Mutational analysis of a minibinder against a CheW-like protein

The target was a CheW-like domain-containing protein from Cyanobacteriota, with the sequence: MDNSVLTLTTTRRGEIAPPNLGESYLKFEVGQGTQVGLPMRQVQEVMVLQPRYLTPIPNMMPGLLGLMHRRSKVLWVIDLAMLLDVGRLDYSPQQYDIVILRTGSIAVAAAVKRVDGIAWALPDTLQPVPSHVTKGLIPYSRACILQAQDVIFMLDGEAILQAPLLQHS

The starting minibinder had the sequence: DNKYVQQFRQLLSSTKNPSIQQFVRQMIRTMRHMIEQLKEEEEEEEDEEDEEEKEKALRGMFQILMKLYQQFLKAQQ

The two are predicted to dock like this:
Amino acid sequence: MDNSVLTLTTTRRGEIAPPNLGESYLKFEVGQGTQVGLPMRQVQEVMVLQPRYLTPIPNMMPGLLGLMHRRSKVLWVIDLAMLLDVGRLDYSPQQYDIVILRTGSIAVAAAVKRVDGIAWALPDTLQPVPSHVTKGLIPYSRACILQAQDVIFMLDGEAILQAPLLQHS
Amino acid sequence: DNKYVQQFRQLLSSTKNPSIQQFVRQMIRTMRHMIEQLKEEEEEEEDEEDEEEKEKALRGMFQILMKLYQQFLKAQQ
Repeated sequence: MDNSVLTLTTTRRGEIAPPNLGESYLKFEVGQGTQVGLPMRQVQEVMVLQPRYLTPIPNMMPGLLGLMHRRSKVLWVIDLAMLLDVGRLDYSPQQYDIVILRTGSIAVAAAVKRVDGIAWALPDTLQPVPSHVTKGLIPYSRACILQAQDVIFMLDGEAILQAPLLQHS
Repeated sequence: DNKYVQQFRQLLSSTKNPSIQQFVRQMIRTMRHMIEQLKEEEEEEEDEEDEEEKEKALRGMFQILMKLYQQFLKAQQ
């Protein structure tokens, strides 16, 4: 094992190493003030979708907004707040903030209230999800982070992609 | 005229059920919407792979819509 003391100025290849900030995640808001995160490795893309490019389908289950296409693939668009049972998007928004999440070859577009940016979490700041949170959060959250007066629910993208409303094929 | 839209038009004329007709009209709107999006994304692309990619996306949309249509028909019984 090397004898180095890790500092902001120490590198293994002669480059300045970044500080160890932990795992990167996308931080965003769903519903009425619910703060969530998604590991960046499960984020394929963040984009804005104009409403005319969202194609609603009649008789959709609650939480399905319709279809969109991106790079030759057709994606379901879901209202993530509805999936998590923490609210819903406003009717007829001026634009959709979209997080495309992916695991392997499976992807879905999640419409969210607002994307806040990238943040980092050290593993020891993650805590188990309390058993008494809204029932919709429990199946889709892997952990939470307590920050000041806020709770950030770290989502499980694989669980979201396996959600029953997406398995209707 | 797009071949997938034509197939949906045939479905539309094969039924008198208003709920089914409404569903098929939405399928047509969905397919036309995607065709329009693909036209808007086309720029200086002369590559045959671009045309193949567009056809793959249209076929994917068609297959999804047909599956939803069958599920809708079952719900109408």

All structures were computer models, and effects on binding were predicted from their interfaces rather than measured.

The first design, T30S/G60Q, was far more likely to bind, by the model, than the starting sequence, which could not be placed reliably on the target. Binder S30, in helix 2, hydrogen-bonded to the backbone of target P56, while binder Q60, in helix 3, lay against target V74 and bonded to its backbone. Each helix thus had a polar anchor, and replacing glycine may also have steadied helix 3, although the two contributions could not be separated. This design became the reference.

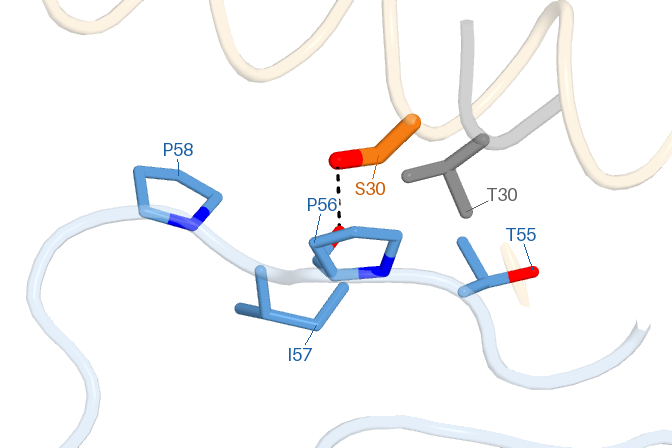
T30S beside target T55, P56, I57 and P58, with the old side chain in gray, the new one in orange and target residues in blue. Throughout, dashed lines are the polar contacts of just the one model drawn; the discussion ignores those that don't recur across predictions.

E41D/Q60Y gave a poorer predicted binder and was discarded. In helix 2, the shorter aspartate still touched target H69 but lost the hydrogen bond to it, and the tyrosine stayed against target V74 without bonding to its backbone. The bond from binder E53 to target S72 also disappeared. A new contact between binder L65 and target I57 apparently could not offset these polar losses.

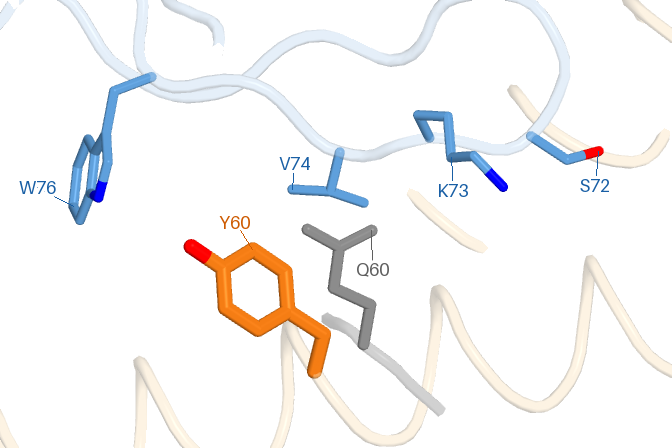
Q60Y with target S72, K73, V74 and W76.

With Q37A, in helix 2, the modelled interaction got stronger. Alanine kept the contact that glutamine had made with target Y53, and binder E41 now reached that ring too. Binder M34 shifted from target H69 to target L67 and M68. The small, helix-favoring residue probably let its neighbors settle more closely, and it was adopted into the reference.

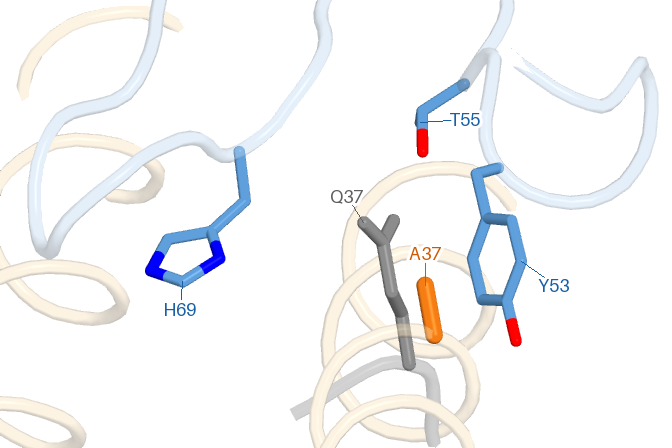
Q37A with target Y53, T55 and H69.

The F23Y/S30T design was predicted to bind more weakly and was not kept. Binder F23, in helix 2, had rested on target P58 and N59, whereas tyrosine only grazed N59. Threonine at position 30 lost the backbone bond to target P56, and binder H33 lost its bond to the backbone of target R52, although some nonpolar contacts formed elsewhere. The added hydroxyl or methyl group may have fitted this target loop poorly, but neither was tested alone.

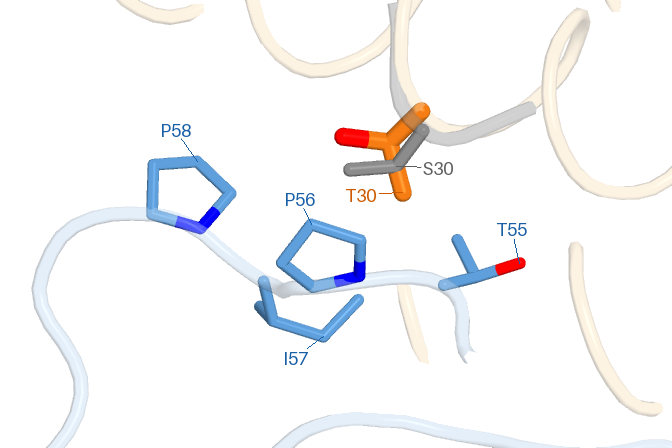
S30T beside the target loop from T55 to P58.

E40K/E53P left predicted binding about the same, and the reference stood. In helix 2, lysine replaced a salt bridge to target R52 with a close approach of like charges, while still touching target Y53. In helix 3, proline gave up the hydrogen bond to target S72 and most of that contact. Both changes looked costly, so the contacts did not explain the result.

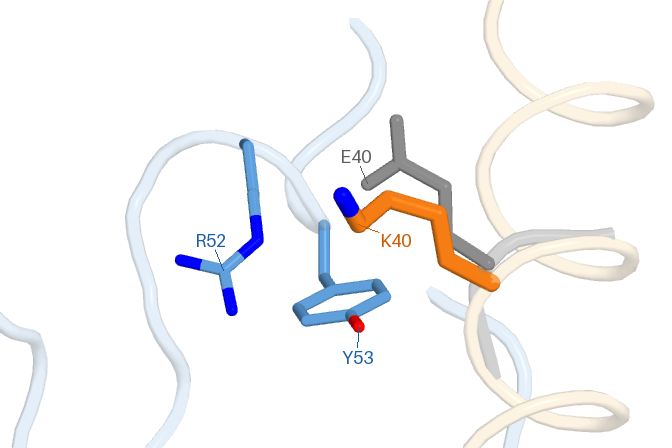
E40K with target R52 and Y53.

E53Y was computed to be unfavorable and was dropped. The tyrosine lay against target S72 without the glutamate's hydrogen bond. Since the preceding design had lost that bond at no net cost, the bulk of the ring may have mattered more than the missing bond.

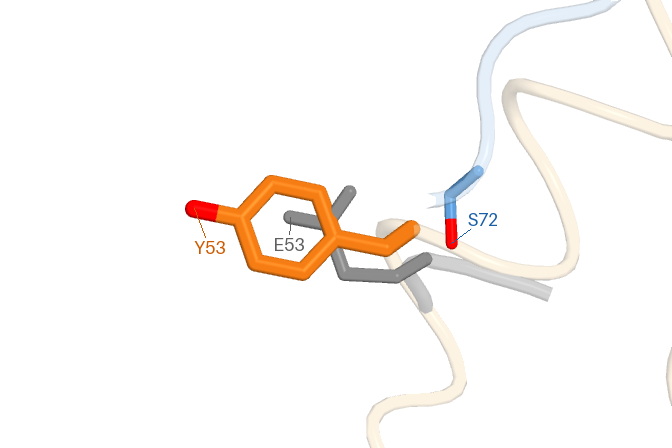
E53Y next to target S72.

A37P made the modelled interaction much weaker, so alanine was retained. Proline still touched target Y53, but binder E40 and E41 no longer lay against that ring, and binder M34 left target M68. Proline lacks the amide hydrogen needed within a helix and probably distorted helix 2, displacing several interface residues at once.

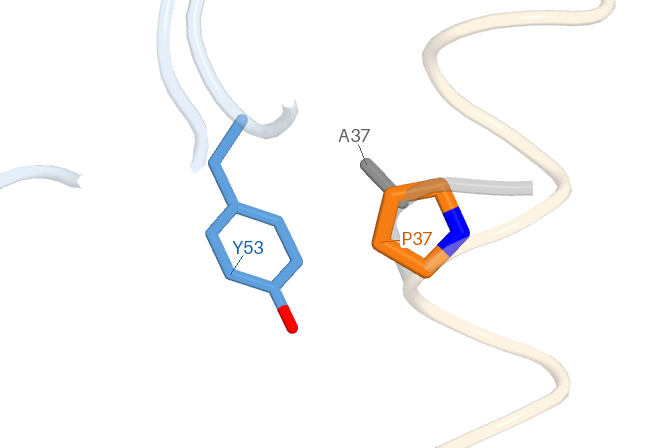
A37P next to target Y53.

H33S, also in helix 2, produced a poorer predicted binder and was set aside. Histidine had covered target T55 and P56 while hydrogen-bonding to T55 and the backbone of target R52. Serine kept only the bond to T55. Despite new contacts from binder I64 and L68, the reach and surface of the imidazole ring appeared to matter.

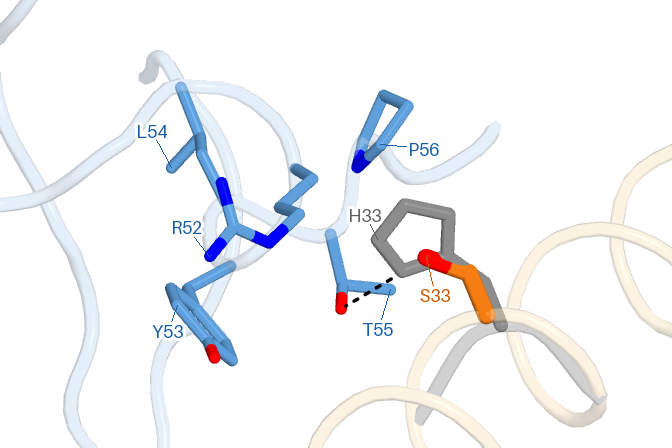
H33S with the target segment from R52 to P56.

The M27R design was less likely to bind, by the model, and was not carried forward. In helix 2, methionine had only brushed target P58, whereas arginine bonded to its backbone. Other gains included a bond from binder Q26 to target N59, but binder F23 lost its hold on target P58 and N59. That aromatic contact may have been worth more than the added hydrogen bonds.

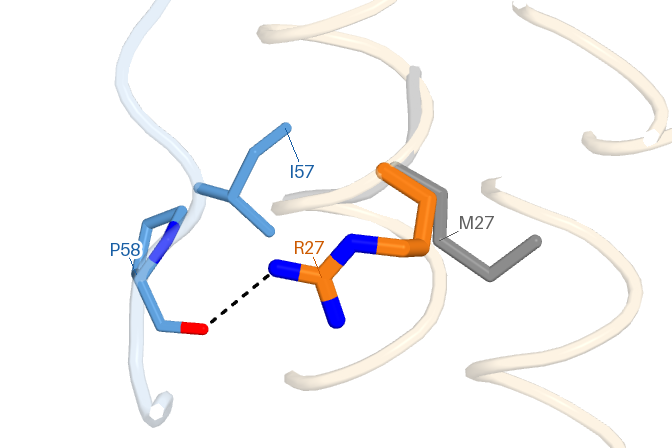
M27R with target I57 and P58.

E44D, in helix 2, was computed to be roughly neutral, and the reference kept its glutamate. Aspartate preserved both the salt bridge to target R52 and the hydrogen bond to target Y53, suggesting that a carboxylate of either length could serve.

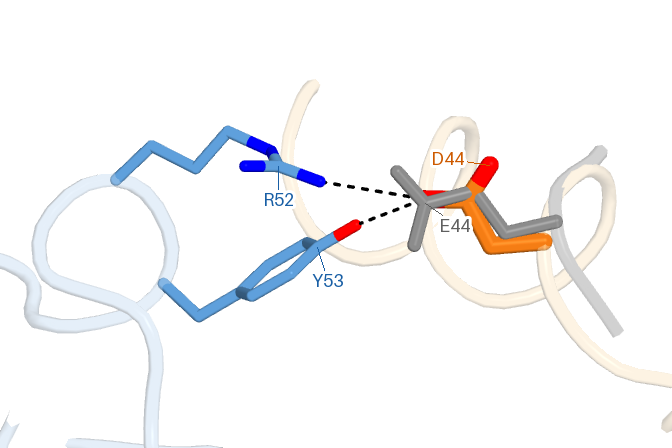
E44D with target R52 and Y53.

With M34N, the design was predicted to bind much more weakly and was rejected. Methionine had extended from helix 2 onto the target strand residues L67 and M68. Asparagine instead touched and hydrogen-bonded to target H69, which lost its bond to binder E41. The likely cost was the removal of hydrophobic contact, compounded by the loss of an existing polar pairing.

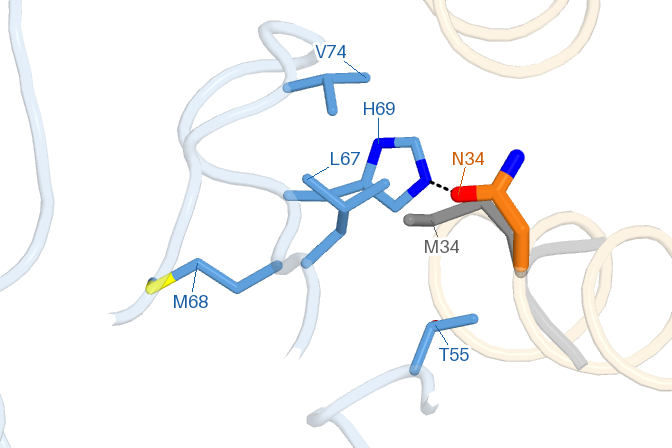
M34N among target T55, L67, M68, H69 and V74.

A57I, in helix 3, yielded a better predicted binder. Alanine had scarcely reached target H69, S72 and V74, whereas isoleucine rested against H69 and S72. Binder Q60 gained a backbone bond to target S72 and a contact with target K73, while binder M34 exchanged target L67 for H69. The larger side chain plausibly filled a gap at the interface, and this design became the reference.

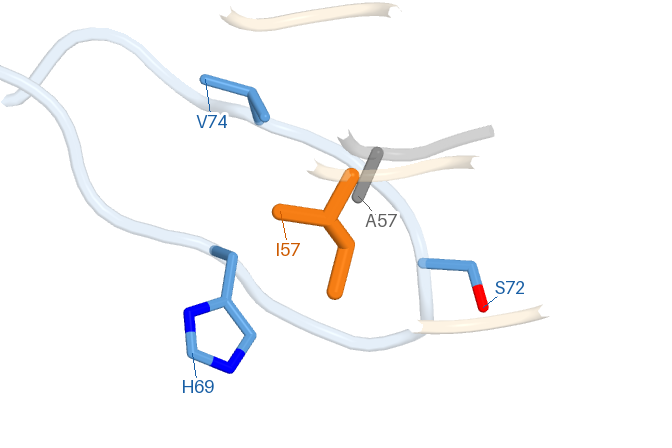
A57I with target H69, S72 and V74.

E53Y, introduced into this new reference, made little difference to predicted binding and was not adopted. Here the glutamate only touched target S72, while tyrosine kept that contact and both touched and hydrogen-bonded to target H69. Binder I57 also gained contacts with target K73 and V74, and binder M61 moved from target T55 to V74. These gains may have offset the cost of the ring, suggesting that its effect depended on its neighbors.

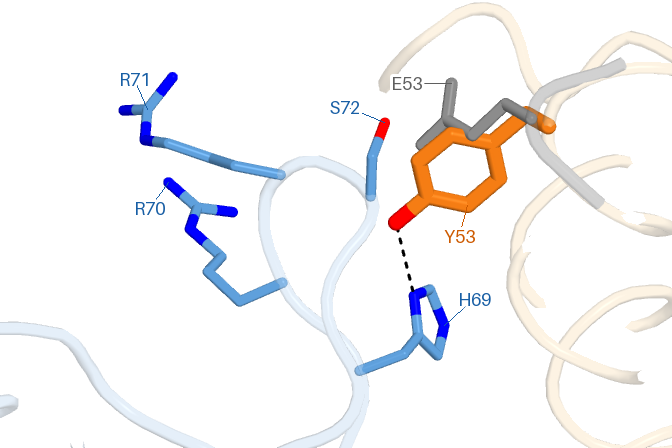
E53Y with the target segment from H69 to S72.

Under I57V the modelled interaction was essentially unchanged, and isoleucine stayed. Valine maintained the contacts with target H69 and S72, with minor rearrangements at binder E41 and M61. Either branched hydrophobic residue seemed large enough for the site.

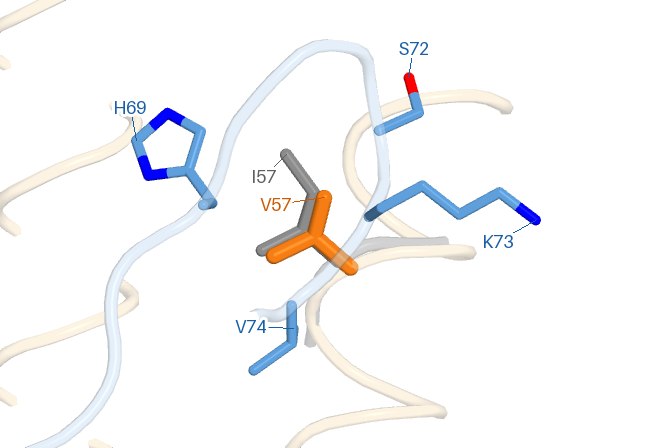
I57V with target H69, S72, K73 and V74.

The Q71R design was about as likely to bind as the reference, by the model, and did not replace it. From helix 3, arginine kept the glutamine's hydrogen bond to the backbone of target H168 and added side-chain contact with that residue. Either donor apparently sufficed.

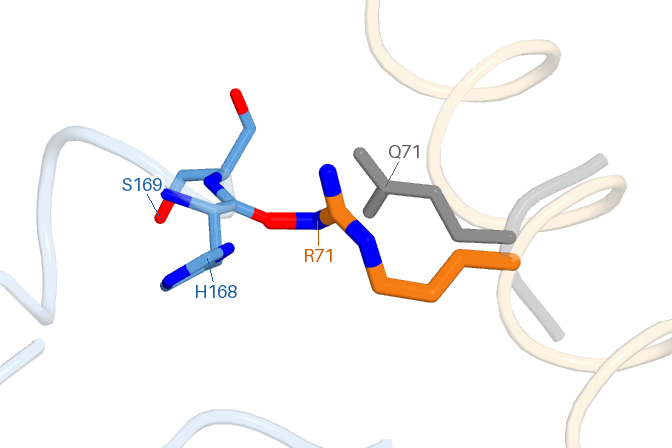
Q71R with target H168 and S169.

The best design overall carried T30S/Q37A/A57I/G60Q. It had a confidently modelled interface and was predicted to bind far more tightly than the starting minibinder. Its sequence was: DNKYVQQFRQLLSSTKNPSIQQFVRQMIRSMRHMIEALKEEEEEEEDEEDEEEKEKILRQMFQILMKLYQQFLKAQQ

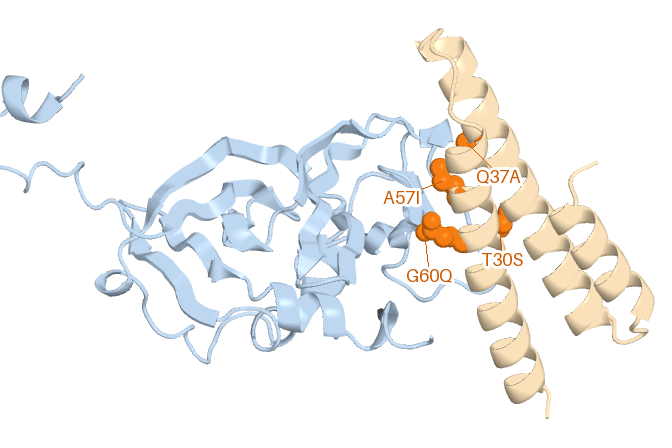
The final complex, with the target in pale blue, the binder in pale orange and the side chains that differ from the start as orange spheres.

Taken together, the predictions favored a binder that met this target with helices 2 and 3 and hydrogen-bonded to its exposed backbone. Binder S30 and Q60, whose benefit was seen only as a pair, did so at target P56 and at target S72 and V74, respectively. Along helix 2, the models favored binder F23 against target P58 and N59, histidine at 33 over target T55 and P56, hydrophobic methionine at 34, and a small helix-forming residue at 37 against target Y53. Binder E41 bonded to target H69, and either acid at binder position 44 paired with target R52.

Along helix 3, the predictions favored isoleucine or valine at 57 and accepted glutamine or arginine at 71. Binder M61, I64 and L68, which were never varied, covered the hydrophobic target residues L67, V74 and W76. The models argued most strongly against proline at binder position 37 and asparagine at 34. They also disfavored serine at 33, arginine at 27, and the pairs F23Y/S30T and E41D/Q60Y, while tyrosine at binder position 53 was at best neutral.